# Recognition of MioC by a Helical Minibinder

The target is the MioC protein of Alphaproteobacteria, or possibly one domain of it: MERLDMAAFVATMTGQAELLAEDLADKFKEACDLGLILLEEAEPADLAAQKLALIVSSTYGVGEVPEPTKPVYARIKHERPDLSGLIYGVISLGDSTYHNTFARGGQLWDDLFAKCGAWRVGDILKLDATVPEDSLNLASTWFETWLEAARAQLEAPASAGGVEVSAGGR

The starting design is a minibinder of 67 residues: SEEERRERRERLINIILGYNVDIRELYEEAFGTPPDPDDDDEEILEKATDEELREIAYAFMREIYSQ

The site on the target includes a helical stretch bearing Gln16, Glu18, Leu19, Glu22, Asp23 and Asp26, the preceding loop at Thr14 and Gly15, the strand residues Leu36 and Leu38, and a patch from Ala129 to Glu133. The binder faces it mainly with its first and fourth helices. All structures and effects on binding described here come from computer prediction, not from laboratory measurement.

## 1. Asp38 to Glu

The binder's Asp38 lies in a loop and has no lasting contact with the target. Under this edit, the interface is predicted to be neither stronger nor weaker, and Asp stays. Glu makes no steady contact either, so its extra length seemingly matters little.

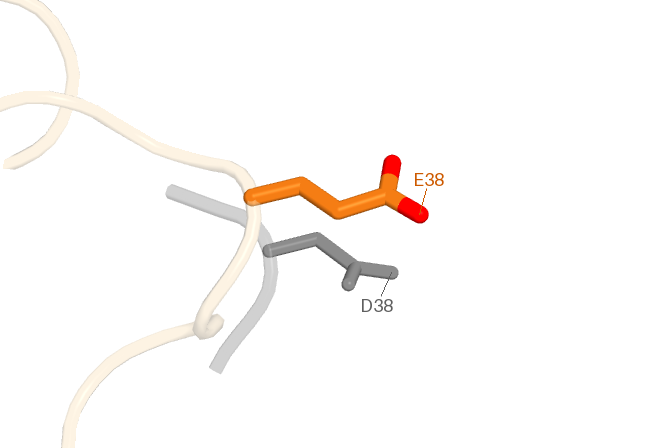
Binder Asp38 to Glu, with the old side chain gray and the new one orange; target residues, blue in these close-ups, are too distant to appear. In every panel, a dashed line is a polar contact in that particular model; a bond that most other predictions lack is treated as absent in the text.

## 2. Phe60 to Tyr

Phe60, in the binder's fourth helix, only grazes the target's Thr14. The modelled complex with Tyr is likely looser than with the best design so far, and the edit is dropped. The mutant cannot be placed reliably on the target, which leaves the cause open, though the added hydroxyl may disturb the binder's own packing.

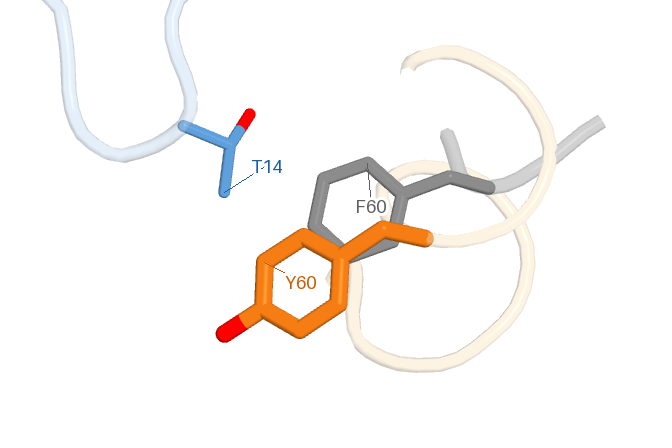
Binder Phe60 to Tyr, beside target Thr14.

## 3. Tyr58 to Trp

Tyr58, also in the fourth helix, rests against the target's Leu19, Pro132 and Glu133. Trp, compared with the best design so far, is predicted to reduce affinity, so Tyr remains. No dependable binding arrangement emerges, perhaps because the double ring is too bulky for this space.

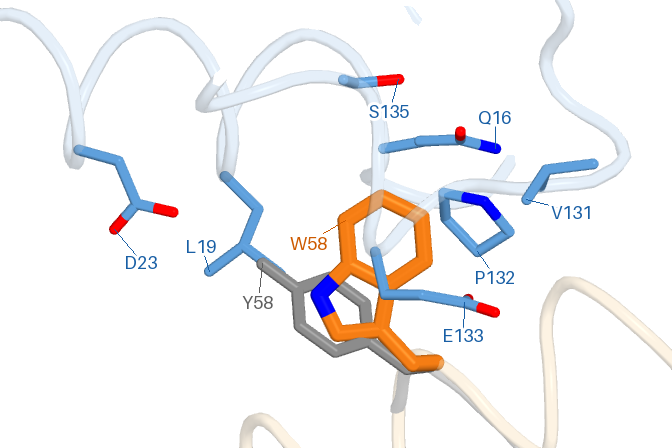
Binder Tyr58 to Trp, overlaid on the earlier pose, near target Leu19, Pro132 and Glu133.

## 4. Met61 to Trp

Met61, in the fourth helix, lies against the target's Gly15 and Gln16. After the edit, the binder shows a large gain in predicted affinity, and this mutant becomes the best design so far.

Trp keeps those contacts, reaches the target's Leu19 and Pro132, and hydrogen bonds with its Thr14, including the backbone. The likely advantage is that indole combines a broad nonpolar face with an NH donor, which Met lacks.

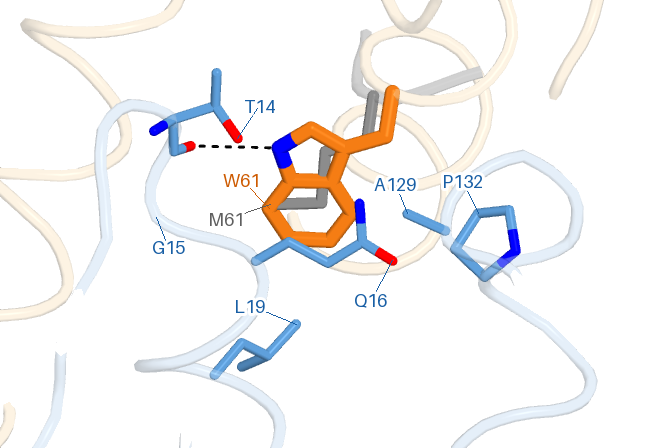
Binder Met61 to Trp, among target Thr14, Gly15, Gln16, Leu19 and Pro132.

## 5. Arg5 to Lys

Arg5, in the first helix, forms salt bridges with the target's Glu22 and Asp26. With Lys, the prediction is that the binder may well bind more avidly, and the edit is carried forward alongside Trp61. Lys keeps the positive charge but pairs only with Asp26, so the contacts do not explain the gain.

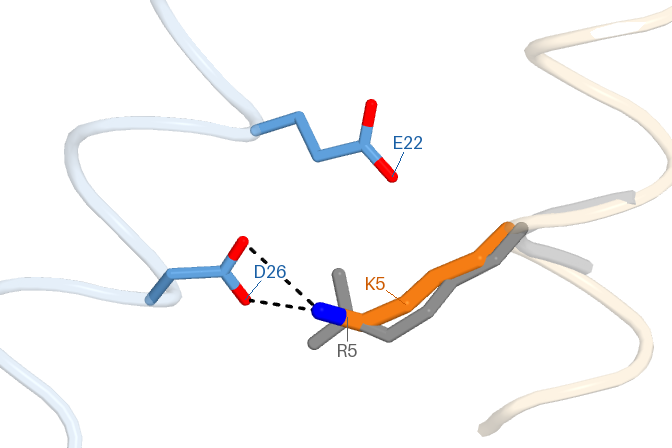
Binder Arg5 to Lys, facing target Glu22 and Asp26.

## 6. Phe60 to Gln and Arg62 to Asn

In the fourth helix, Phe60 brushes the target's Thr14, while Arg62 leans on its Pro132 and pairs with its Glu133. This mutant's computed affinity is much lower than that of the best design so far, and neither edit is kept. Its position on the target is uncertain. Losing the ring, the charge or both could be responsible.

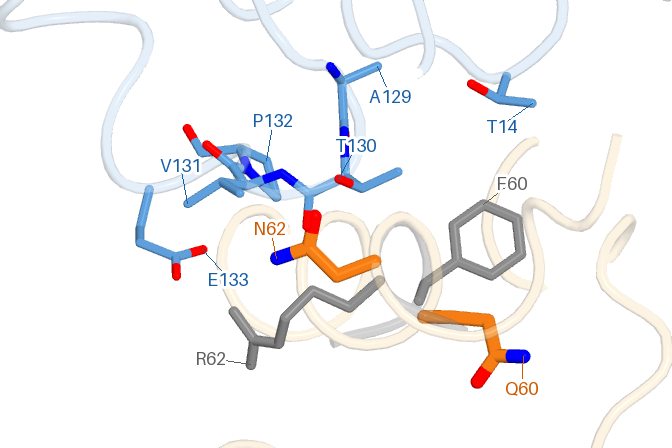
Binder Phe60 to Gln and Arg62 to Asn, overlaid on the earlier pose, near target Thr14, Pro132 and Glu133.

## 7. Lys5 to Tyr and Arg62 to Ile

The binder's Lys5 and Arg62 form salt bridges with the target's Asp26 and Glu133, respectively. Under these edits, the predicted interface becomes far weaker, and both are discarded. No trustworthy pose results. Removing positive charges opposite an acidic surface is a plausible cause, although the two effects cannot be separated.

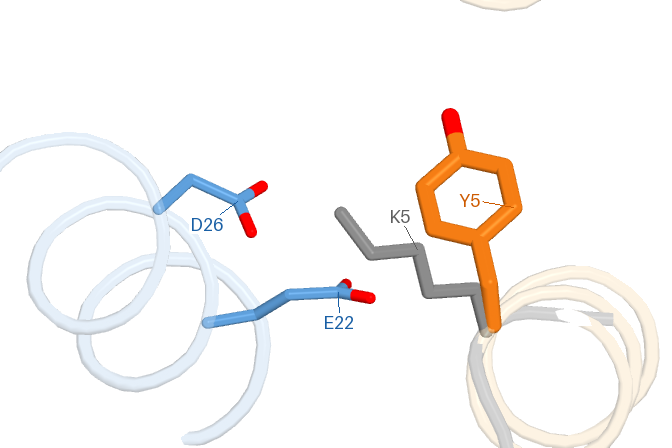
Binder Lys5 to Tyr, overlaid on the earlier pose, near target Glu22 and Asp26.

## 8. Tyr58 to Leu

In the best design so far, Tyr58 contacts the target's Pro132 and Glu133. The complex bearing Leu is expected to be looser, and Tyr is retained. Leu still meets Pro132 but loses Glu133. Since Trp also fared worse, the position may suit a single flat ring better than a branched chain or a larger aromatic.

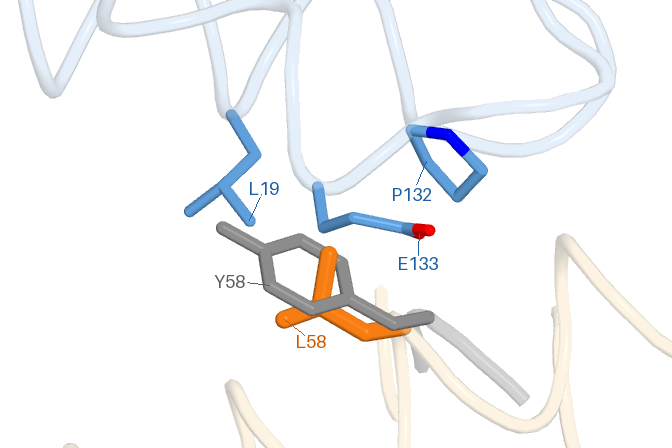
Binder Tyr58 to Leu, near target Leu19, Pro132 and Glu133.

## 9. Ile15 to Thr

Ile15, in the first helix, sits against the target's Thr14. Thr is predicted to preserve affinity, and the best design so far is unchanged. The smaller side chain still touches the target's Thr14, and the binder's Tyr19 now joins it there. The branched shape common to Ile and Thr may be enough.

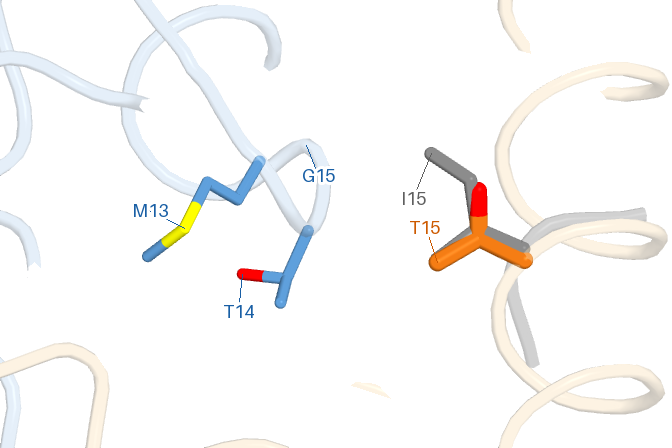
Binder Ile15 to Thr, beside target Met13, Thr14 and Gly15.

## 10. Lys5 to Phe and Tyr65 to Lys

Lys5 pairs with the target's Asp26, and Tyr65, in the fourth helix, lies against its Asp95 and Thr130. After these edits, the binder shows a loss in predicted affinity, and neither is adopted. Phe5 touches the target's Glu22 but cannot form a salt bridge, while Lys65 only skims Thr130 and makes no pair with Asp95. Either change could account for the decline.

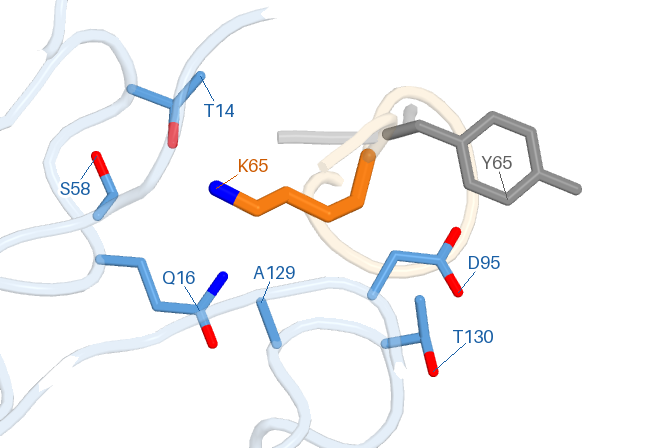
Binder Tyr65 to Lys, near target Asp95, Ala129 and Thr130.

## 11. Trp61 to Tyr

Trp61 hydrogen bonds with the target's Thr14 and contacts its Gly15, Gln16, Leu19 and Pro132. With Tyr, the binder is expected to bind far less avidly, so Trp stays.

Tyr still touches Thr14, Gln16 and Pro132, but its hydrogen bonds go to the backbone of Gly15 and Gln16, and the Leu19 contact disappears. An aromatic ring with a donor is apparently not enough: the reach and bonding geometry of indole seem to matter.

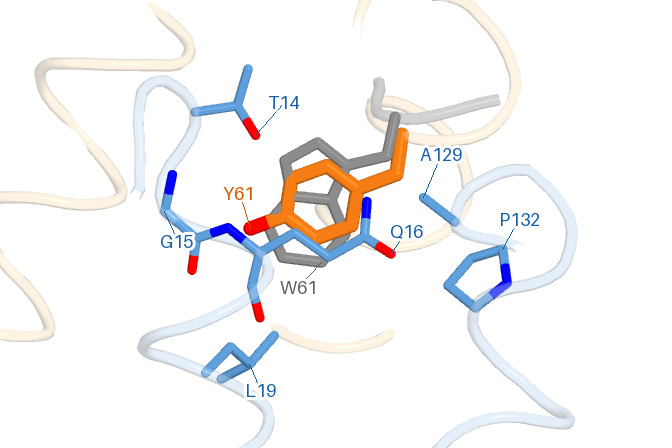
Binder Trp61 to Tyr, among target Thr14, Gly15, Gln16, Leu19 and Pro132.

## 12. Lys5 to Asn

Lys5 reaches from the first helix to the target's Asp26. The Asn mutant's modelled affinity is lower than that of the best design so far, and it is set aside. Asn has no persistent contact, and the binder's Arg8 also loses touch with the target's Leu36. A short, neutral amide probably cannot replace a long, charged side chain here.

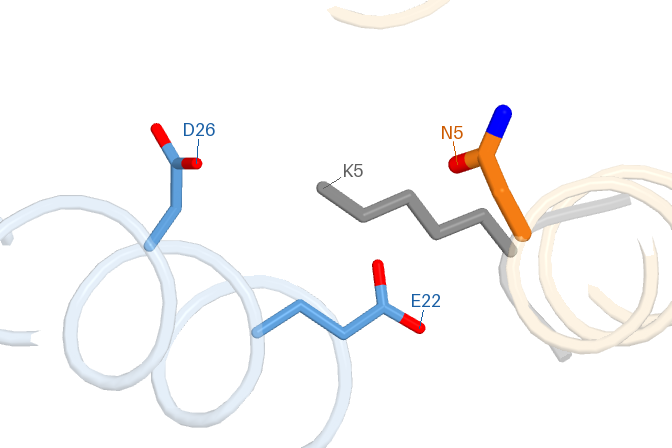
Binder Lys5 to Asn, near target Glu22 and Asp26.

## 13. Arg54 to Glu

Arg54, in the fourth helix, lies along the target's Leu19 and forms a salt bridge with its Asp23. Under this edit, the interface is predicted to become much weaker, and Arg is kept. The mutant has no well-defined placement. Reversing the charge presumably turns attraction to Asp23 into repulsion.

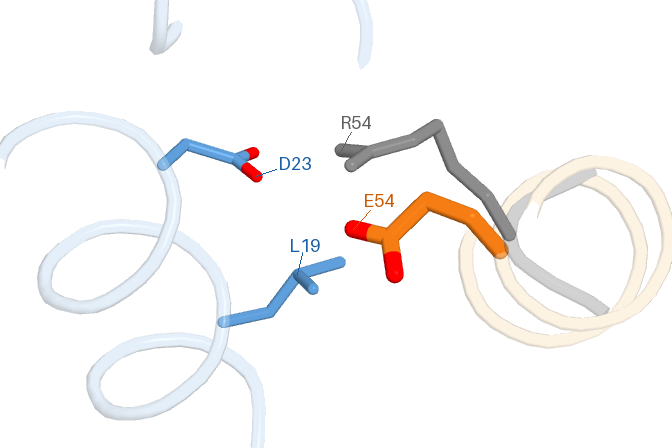
Binder Arg54 to Glu, overlaid on the earlier pose, near target Leu19 and Asp23.

## 14. Glu7 to Ile and Arg62 to Lys

Glu7, in the first helix, has no steady target contact, whereas Arg62 engages the target's Pro132 and Glu133. The modelled complex bearing both edits is likely tighter, and this mutant becomes the best design so far.

Ile7 also stays clear of the target, and Lys62 retains both the Pro132 contact and the Glu133 salt bridge. The contacts thus offer no explanation. Removing a negative charge from a binder facing an acidic site might help, but neither edit can be credited alone.

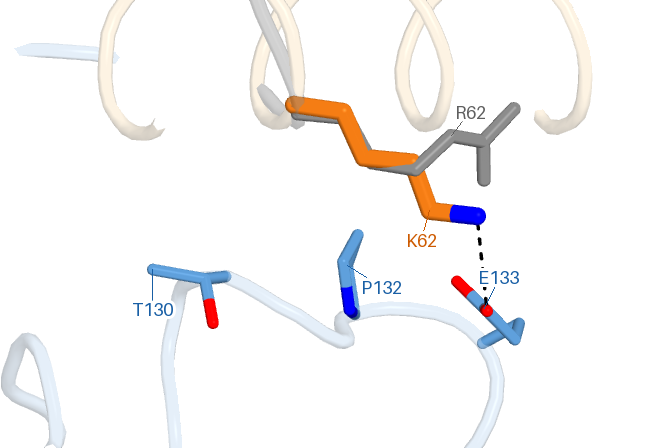
Binder Arg62 to Lys, near target Thr130, Pro132 and Glu133.

## 15. Phe60 to Leu

Phe60 has only a glancing contact with the target's Thr14. Leu, compared with the best design so far, is predicted to reduce affinity sharply and is not kept.

Leu has no steady target contact, and the binder shifts. Its Trp61 loses a hydrogen bond to the target's Thr14, Ile64 leaves that same residue, and Arg11 leaves the target's Leu38, although Tyr65 gains a hydrogen bond to the backbone of the target's Thr59. Taken with the Tyr result, this suggests that Phe60 helps position the binder's contacting residues.

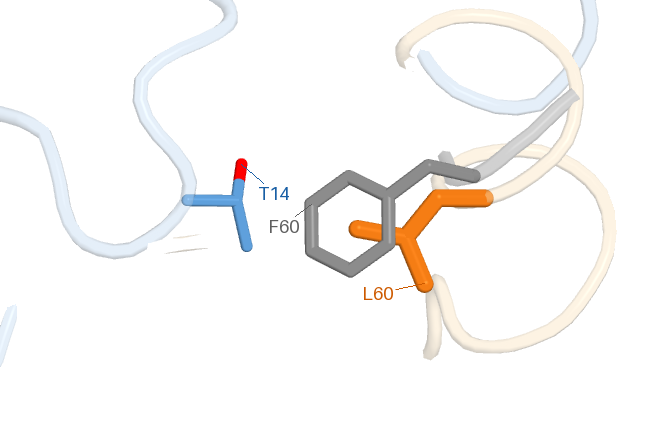
Binder Phe60 to Leu, near target Thr14.

## 16. Asn20 to Gly and Tyr58 to Phe

Asn20 is a binder loop residue without lasting target contacts, and Tyr58 meets the target's Pro132 and Glu133. After these edits, predicted affinity is on a par with the best design so far, which remains in place. Gly20 makes no steady contact, Phe58 keeps both of Tyr's, and the binder's Gln67 picks up the target's Asp95 and Tyr98. The hydroxyl at position 58 seems dispensable, at least in this pairing.

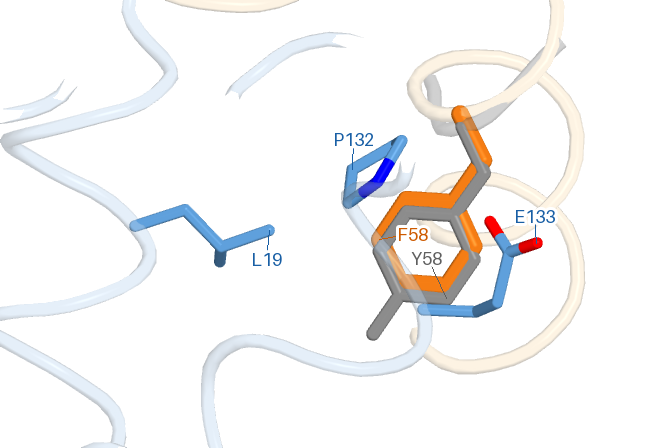
Binder Tyr58 to Phe, near target Leu19, Pro132 and Glu133.

## 17. Lys5 to Ile

The charged tip of the binder's Lys5 pairs with the target's Asp26. With Ile, the binder is expected to bind less avidly, and Lys is retained. Ile merely brushes the target's Glu22. As with Asn, the missing salt bridge is the probable cause.

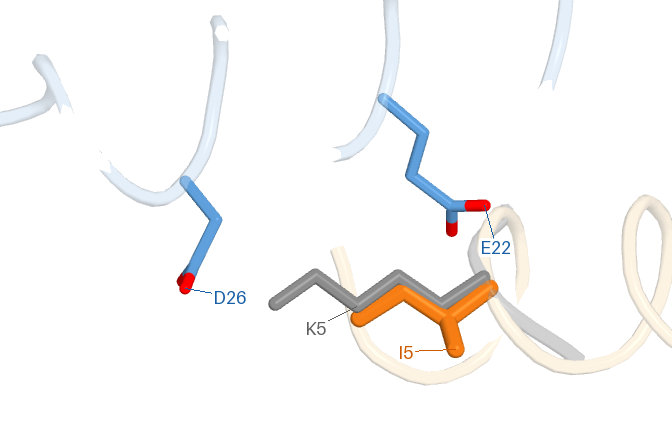
Binder Lys5 to Ile, near target Glu22 and Asp26.

## 18. Arg8 to Leu

Arg8, in the first helix, lies across the target's Glu18, Glu22 and Leu36 and forms a salt bridge with Glu22. The Leu mutant's computed affinity is far lower, and the edit is dropped. The binder adopts a different pose, with Leu8 against the target's Gly85, Ile87 and Trp119. The length and charge of Arg appear to help hold it at the original site.

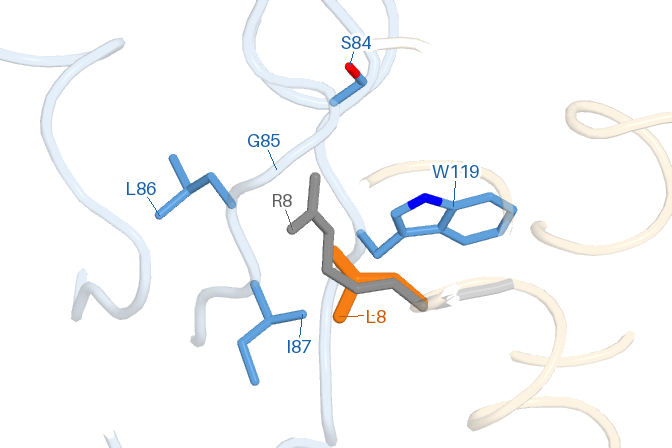
Binder Arg8 to Leu, with the old binder overlaid on the new pose, near target Gly85, Ile87 and Trp119.

## 19. Arg8 to Pro

This edit replaces the same first-helix arginine, which spans the target's Glu18, Glu22 and Leu36. Under Pro, the predicted interface becomes far weaker, and Arg stays.

Pro touches only Glu18, and the binder's Lys5 loses its salt bridge to the target's Asp26, while the binder's Ile7 and Leu12 newly meet the target's Leu19 and Gly15, respectively. Like Leu, Pro lacks the reach and charge of Arg, and it may also distort the helix.

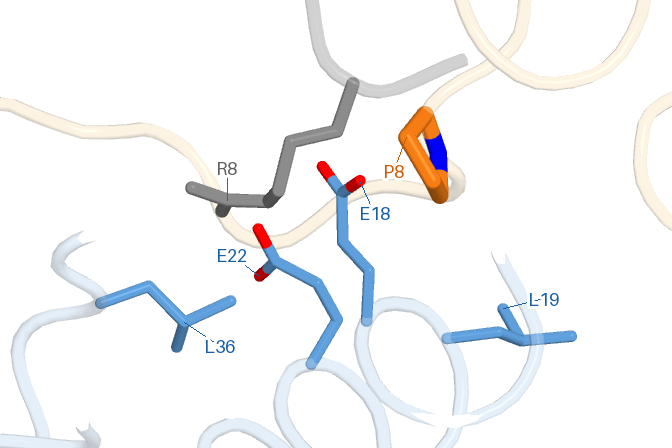
Binder Arg8 to Pro, near target Glu18, Leu19, Glu22 and Leu36.

## The final design and what the target favors

The best design overall is mutant 14, which carries Arg5 to Lys, Glu7 to Ile, Met61 to Trp and Arg62 to Lys. Its interface is modelled with confidence, and its predicted binding is far better than that of the starting design.

Its sequence is: SEEEKRIRRERLINIILGYNVDIRELYEEAFGTPPDPDDDDEEILEKATDEELREIAYAFWKEIYSQ

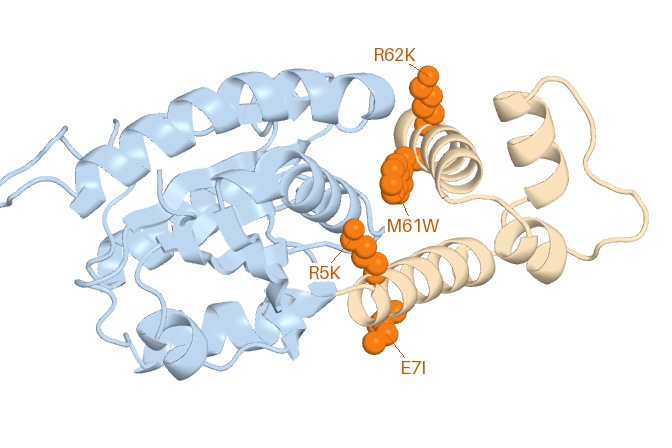
The final complex, with the target pale blue, the binder pale orange, and side chains that differ from the start shown as orange spheres.

The predictions favor Trp at binder position 61, where it hydrogen bonds with the target's Thr14 and extends to Leu19 and Pro132. Around it they favor long, positive side chains facing the target's acids: Lys5 with Asp26, Arg8 with Glu22, Arg54 with Asp23, and Lys62 with Glu133, although position 62 was only varied together with other edits. The binder's Arg11 also pairs with the target's Glu18 but was never varied.

Binder position 58 appears to want a single aromatic ring against the target's Pro132, and position 60 favors Phe despite its slight contact. The binder's Ile15 and Ile64 flank the target's Thr14, with Thr tolerated at 15, while Tyr65 covers the target's Ala129 and Thr130. The predictions argue against neutralizing or reversing the positive charges, putting Pro at position 8, using Leu or Trp at 58, and replacing Phe60 or Trp61, even with a close chemical relative.